The target is the YchJ-like middle NTF2-like domain-containing protein from Microbulbifer.

Target sequence: MSQLCHCCSGKPFAHCCGLYLSGQAYPNTAEALMRSRFSAYVTGNLPYLRKSWHPDTCPDLSADDLNTDWCRLEVVKSKQGLKKSVVEFTAWFRNGDGSGESALHEISLFKLYKKRWVYVEPLSDWP

Starting minibinder sequence: NELEKLYEIVEKQEKEVKAKIKEFRKTGNSSDAKEYVELLYESWKLRRMLRILKKLIEKEKAQQ

Structure prediction before any mutation:
């Protein structure tokens, strides 16, 4: 029995974000990191979210940060640079009143920090 | 002292934003998604400010 990855890549979880969340590997692109962070939100993995967040921008995360019911992800496009990368995506969460889903659209900045890609902050526009 | 006053102000704001987020999760719908996401970003920003202020307060006390 194989579960599809929460990040909606179409791959089995064990062969997609599961590799990263378990610590078997670490994402080598910003897109892979972003997908793994989405999966971390879905599965409640606070340590992974802290590890993958730039220390200058990381909030003091708590269990409340995991209470959004994220359910679907679509990567729109990405630009993989040597030290800076950008990923544009749409993510959906289930509404608390049962009325369906709502969409978040974000353009996210990622940087290479100590040889790992980390999330930095949302951007207003594509750079 | 001034840092501690600022910390209390930001902490109050953070609690108010957190309360709005909690209420939104119970009653929100698709027409309000932008507002919800903006509250999430604001919560992150406020908690980052609290972390920075806490470090500055601890540093100031250690120098006394």

All structures and effects on binding are a prediction model's presumably reasonable guesses, not measurements.

## Trial 1: Lys18

Lys18Arg, in the binder's first helix, was predicted to be neutral, and the starting design remained the current lead. The starting design could not be placed reliably on the target, and in the variant Arg18 found no consistent partner.

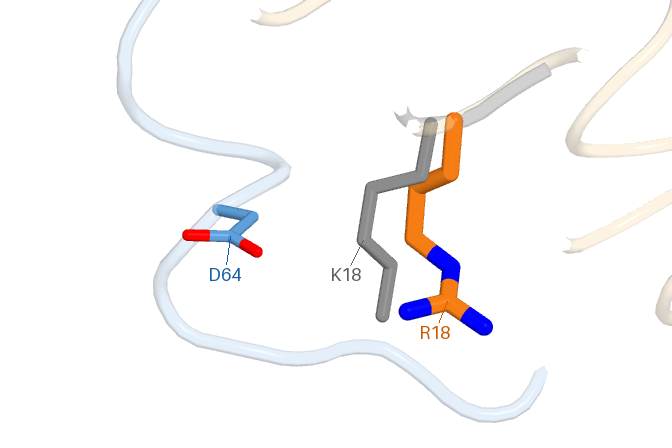
Lys18Arg with target Asp64, showing the old side chain in gray, the new one in orange and the target in blue. Throughout, dashed lines are the polar contacts of just the one model drawn; some don't hold up in repeat predictions, and the text doesn't count them.

## Trial 2: Ala33, Tyr41 and Arg47

Ala33Ile/Tyr41Asp/Arg47Ile, all in the second helix, gave a poorer predicted binder and was dropped. It added two branched hydrophobic side chains and shifted the charge toward negative. Neither design had a dependable binding mode, so contacts could not explain the loss, and no single mutation could be blamed.

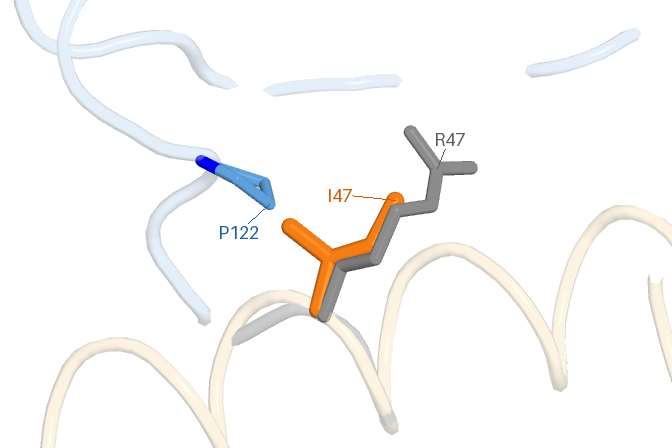
Arg47Ile with target Pro122, the old binder laid onto the new pose.

## Trial 3: Arg25

Arg25Leu, late in the first helix, was predicted to be deleterious and was not kept. A charged hydrogen-bond donor became purely hydrophobic, but the binder's placement stayed too uncertain to tie the result to a contact.

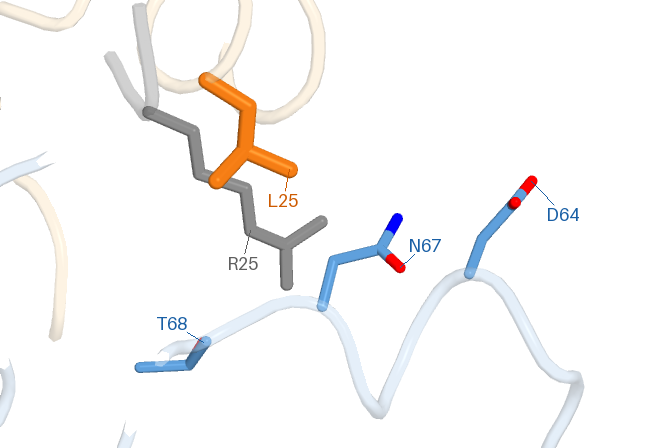
Arg25Leu with target Asp64, Asn67 and Thr68.

## Trial 4: Arg25

The more conservative Arg25Lys was also inferior to the current lead by the score. Again no reliable pose emerged. Since lysine retained the positive charge, charge alone seemed a poor guide to this position.

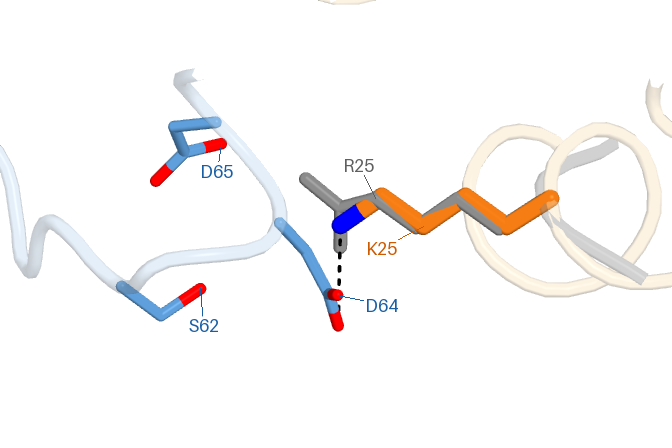
Arg25Lys with target Ser62, Asp64 and Asp65, the old binder laid onto the new pose.

## Trial 5: Asn29

Asn29Tyr, in the loop between the binder's helices, left predicted binding about the same and was not adopted. Tyrosine offered more surface for packing than asparagine, but the ring made no lasting contact with the target.

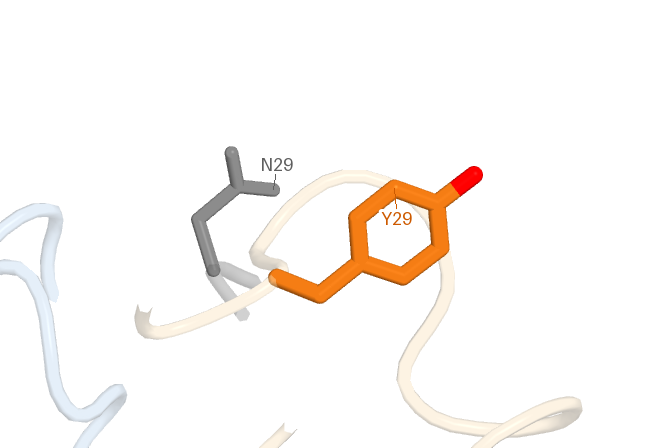
Asn29Tyr, the old binder laid onto the new pose, with no target residue near enough to draw.

## Trial 6: Tyr36

In the second helix, Tyr36Ile was predicted to be neutral, so the current lead stood. The mutation removed a ring and a hydroxyl, but with both designs lacking a settled pose, this said little about what tyrosine could contribute to a formed interface.

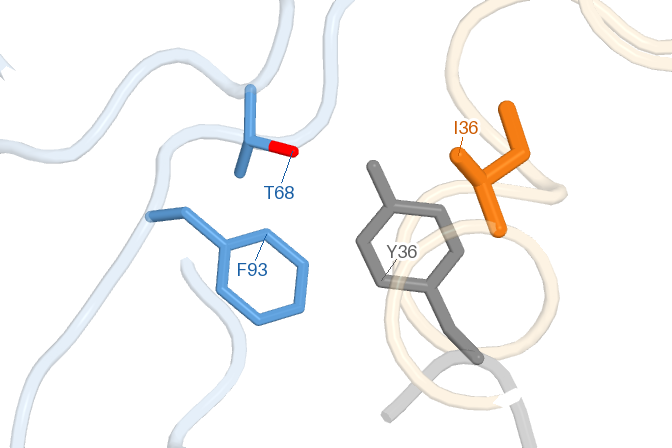
Tyr36Ile with target Thr68 and Phe93.

## Trial 7: Tyr41

Tyr41Arg, in the second helix, was about level with the current lead by the score and was not kept. Whereas the tyrosine had no assignable partners, the arginine formed a salt bridge with target Glu106 and lay against target Pro122. Its charged tip and aliphatic stem suited that pair, yet these plausible contacts brought no predicted gain.

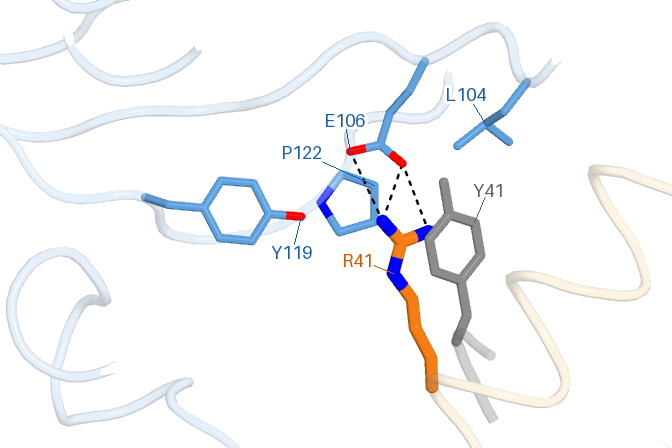
Tyr41Arg with target Leu104, Glu106, Tyr119 and Pro122.

## Trial 8: Arg25

Reversing the charge with Arg25Asp was predicted to be neutral and left the current lead unchanged. The short acidic side chain was tolerated where leucine and lysine had not been, but the pose remained unresolved and no contact explained the difference.

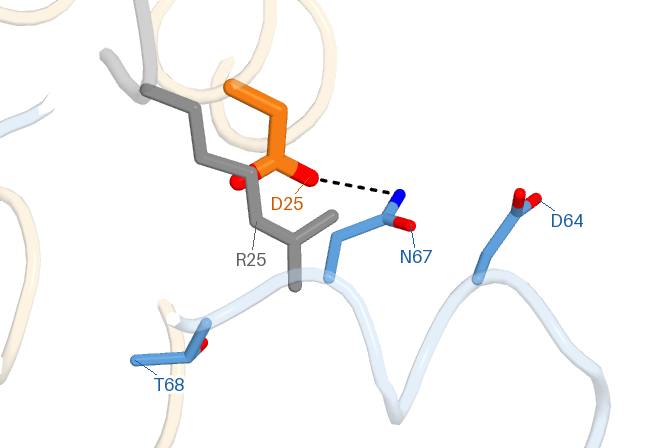
Arg25Asp with target Asp64, Asn67 and Thr68.

## Trial 9: Lys26, Gly28 and Ala33

With Lys26Asn/Gly28Gln/Ala33Arg, spanning the first helix, loop and second helix, the design was predicted to bind more weakly and was discarded. Neither version docked convincingly. Losing glycine may have strained the turn, but the three effects could not be separated.

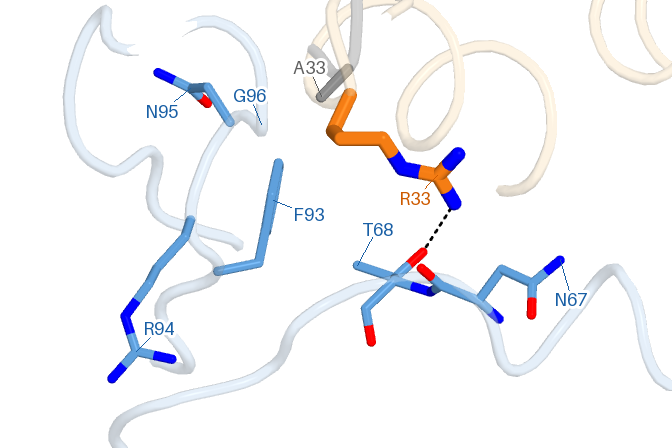
Ala33Arg with target Asn67, Thr68, Phe93, Arg94, Asn95 and Gly96, the old binder laid onto the new pose.

## Trial 10: Tyr41

Tyr41Gln produced a comparable predicted binder and was not carried forward. Exchanging the aromatic ring for a flexible amide left the docking uncertain, with no contacts to compare.

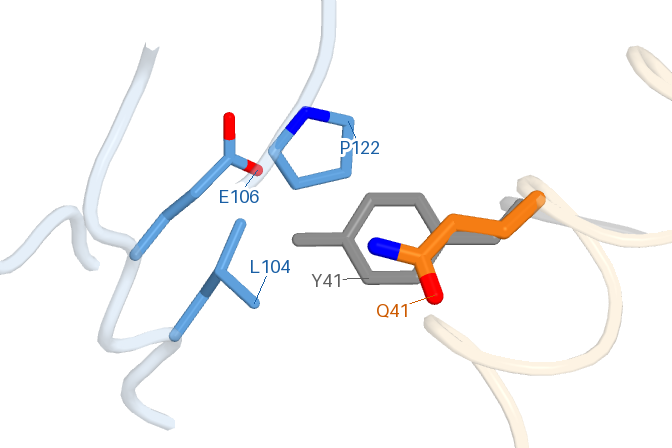
Tyr41Gln with target Leu104, Glu106 and Pro122.

## Trial 11: Thr27

Thr27Asn, at the end of the first helix, was predicted to be beneficial, and this variant became the current lead. The binder now took a defined position, although Asn27 only grazed target Asp97, too little to explain the gain. Asparagine adopts turn conformations more readily than beta-branched threonine, so it may have helped shape the adjoining loop.

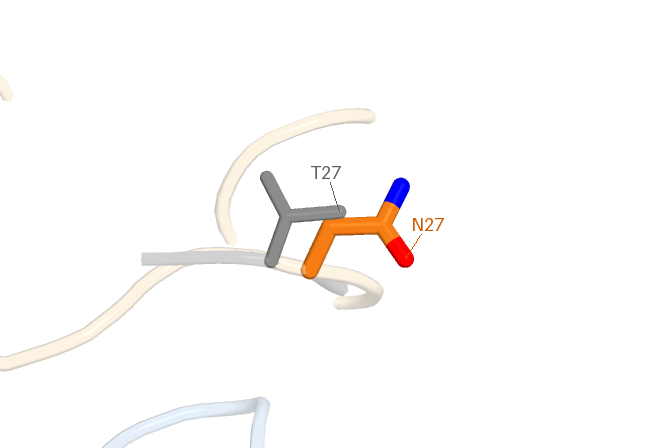
Thr27Asn, with no target residue near enough to draw.

## Trial 12: Arg47

Adding Arg47Gly in the second helix gave a design predicted to bind more tightly, which became the current lead. Arg47 had formed a salt bridge with target Asp65 and a hydrogen bond to the backbone of target Asp60, whereas glycine only brushed target Pro59 and Asp60. Elsewhere, binder Lys18 gained a salt bridge with target Asp65, binder Arg51 came to rest on target Cys58, and binder Arg25 lost a hydrogen bond to the backbone of target Asp64.

Glycine usually destabilizes a helix. Here, removing the long side chain may have let the helix settle closer to the target loop while Lys18 took over the charge pairing.

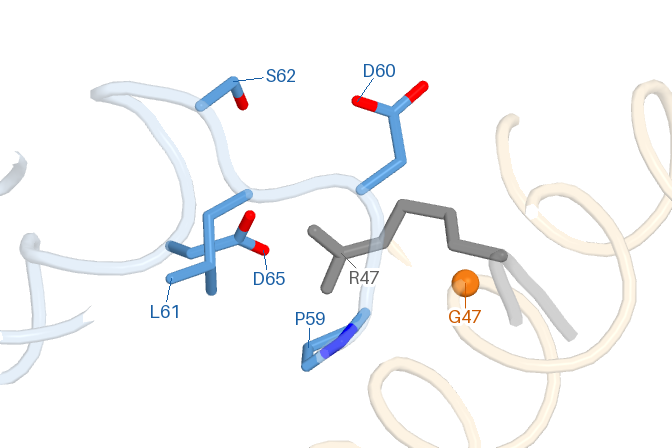
Arg47Gly with target Pro59, Asp60, Leu61, Ser62 and Asp65.

## Trial 13: Ser30

Ser30His, at the start of the second helix, was predicted to be strongly deleterious and was rejected. Serine had lightly touched target Asn95, Ser99 and Ser102, and with histidine the binder could no longer be placed reliably. The imidazole ring may have been too large for that space, or serine may have helped start the helix.

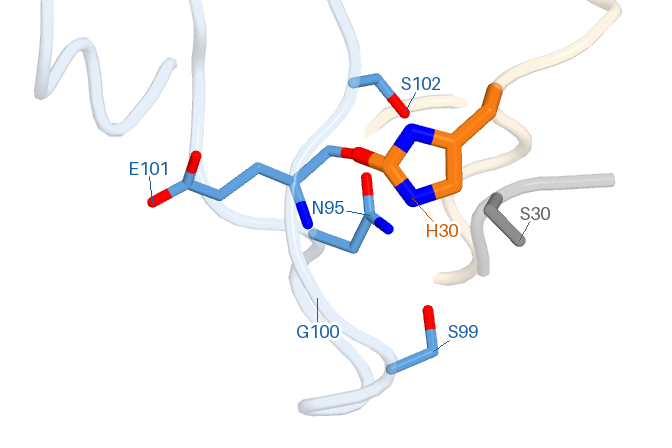
Ser30His with target Asn95, Ser99, Gly100, Glu101 and Ser102.

## Trial 14: Arg25

Arg25Asn yielded a far better predicted binder and joined Thr27Asn and Arg47Gly in the current lead. Arginine had packed against target Asn67 and hydrogen-bonded to the backbones of target Asn67 and Arg94. Asparagine made only glancing contact with target Asn67, Thr68 and Gly96, so direct interactions did not explain the gain.

A short polar side chain may fit more easily between these target loops. That would agree with aspartate having fared better than leucine or lysine, although those were tried in the poorly placed starting design, and it would not explain why lysine fell below arginine.

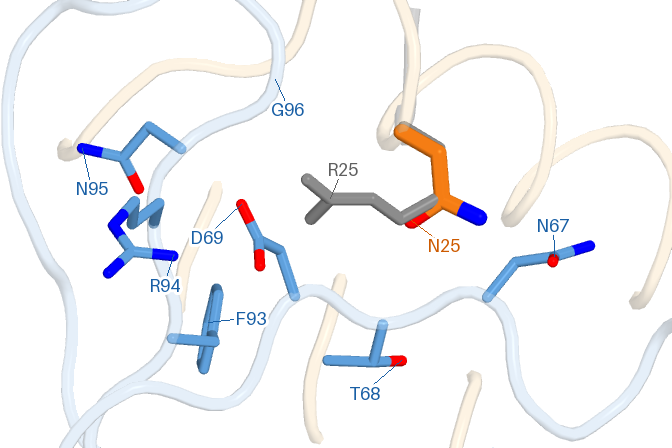
Arg25Asn with target Asn67, Thr68, Asp69, Phe93, Arg94, Asn95 and Gly96.

## Trial 15: Leu40

Leu40Glu, in the second helix, was far inferior by the score and was not kept. Leucine had packed against target Trp70, and the variant lost its defined pose. Burying a carboxylate against an indole ring would probably be costly, particularly with target Asp65 nearby.

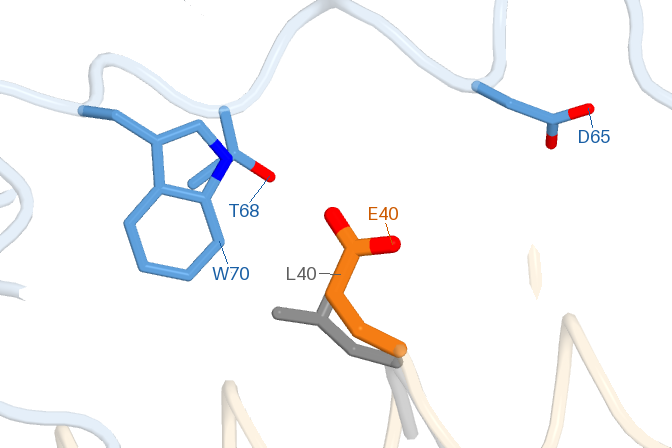
Leu40Glu with target Asp65, Thr68 and Trp70, the variant laid onto the earlier design's pose.

## Trial 16: Leu40

The Leu40Ser variant was likewise predicted to bind much more weakly than the current lead, and it too lacked a dependable pose. Serine is small and uncharged, so the likely cause common to both substitutions was the loss of leucine's hydrophobic packing with target Trp70.

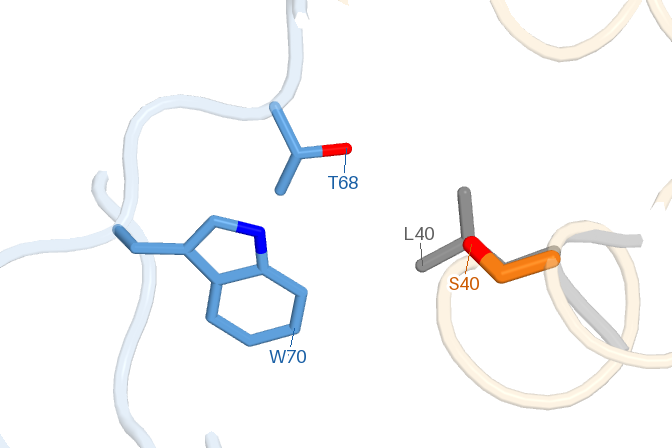
Leu40Ser with target Thr68 and Trp70, the variant laid onto the earlier design's pose.

## Trial 17: Lys18

Lys18Arg, now made in the current lead, was predicted to be strongly deleterious and was dropped. Lysine had formed a salt bridge with target Asp65, while the arginine variant had no reliable placement despite keeping the charge. Its broad guanidinium group may not have fitted where lysine's compact amine did. The same mutation had been neutral in trial 1, perhaps because there was then no settled interface to disturb.

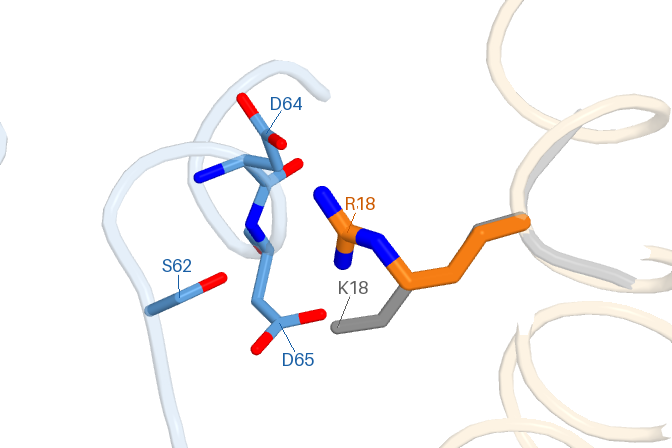
Lys18Arg with target Ser62, Asp64 and Asp65, the variant laid onto the earlier design's pose.

## Trial 18: Ser43, Trp44 and Arg48

Ser43Asn/Trp44Leu/Arg48Lys, along the second helix, was superior by the score and became the current lead. Ser43 had lacked a consistent partner, whereas the longer asparagine reached target Asp65 with a hydrogen bond. Trp44 had only skimmed the target's Tyr41 and Pro59, while the smaller leucine found hydrophobic packing against target Trp53. Lys48 rested on target Thr57 as arginine had, but gave up a hydrogen bond to the backbone of target Asp56.

Farther away, binder Phe24 gained packing with target Phe93 and Asn95, and binder Tyr41 with target Glu106, while binder Lys54 lost its salt bridge to target Asp60. This suggested that the binder had seated itself a little differently, though the trial could not credit any one mutation.

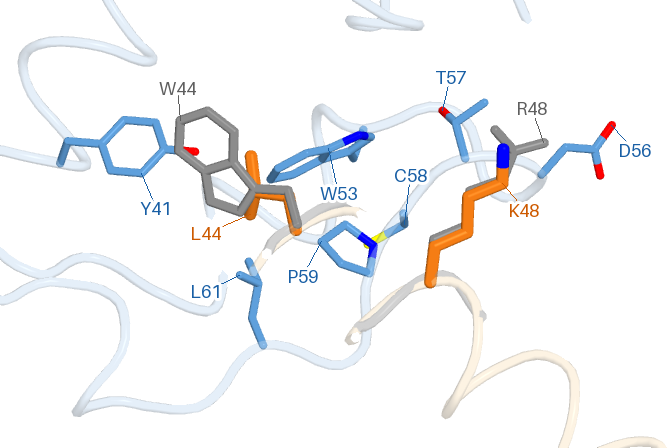
Trp44Leu/Arg48Lys with target Tyr41, Trp53, Asp56, Thr57, Cys58, Pro59 and Leu61.

## Trial 19: Lys48

The reversion Lys48Arg was predicted to be neutral, so the current lead kept lysine. Both long side chains packed against target Thr57, and the salt bridge from binder Lys54 to target Asp60 returned without a net benefit. The preceding gain therefore probably came from Ser43Asn, Trp44Leu or both.

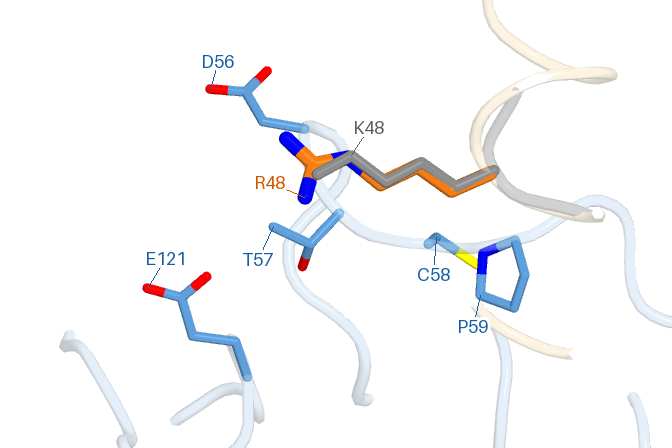
Lys48Arg with target Asp56, Thr57, Cys58, Pro59 and Glu121.

## The final design

The best design came from trial 18 and carried Arg25Asn/Thr27Asn/Ser43Asn/Trp44Leu/Arg47Gly/Arg48Lys. It was a far better predicted binder than the start, with a confidently modelled interface.

Final sequence: NELEKLYEIVEKQEKEVKAKIKEFNKNGNSSDAKEYVELLYENLKLGKMLRILKKLIEKEKAQQ

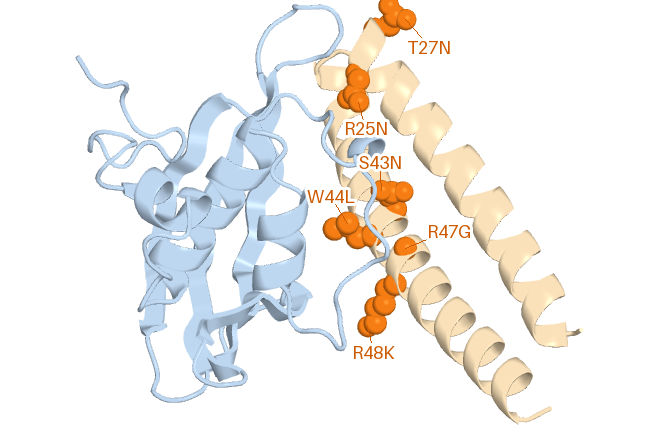
The final complex, with the target in pale blue, the binder in pale orange and the side chains that differ from the start as orange spheres.

## What this target wants

The predictions favored a hydrophobic binder face covering the target's aromatic residues. Binder Leu40 against target Trp70 had the clearest support. Around it, binder Leu44 met target Trp53, binder Phe24, Tyr36 and Val37 gathered on target Phe93, and binder Tyr41 lay across target Leu104, Glu106 and Pro122. The two tyrosines also hydrogen-bonded to target Thr68 and Glu106, respectively, although neither was varied once the pose was defined.

Beside this face, the predictions favored lysine at binder position 18, bridging target Asp64 and Asp65, with binder Asn43 also donating a hydrogen bond to the latter. Backbone interactions held the target's loops: binder Gly28 paired with target Gly96 and Asp97, binder Gly47 with target Asp60, and binder Arg51 bonded to the main chain of target Pro55 and Cys58. On the binder, asparagine was preferred at 25 and 27, serine at 30 and glycine at 47, while either lysine or arginine served at 48.

The changes most disfavored in the modelled interface were glutamate or serine at binder position 40, the bulkier histidine at 30, and arginine in place of Lys18.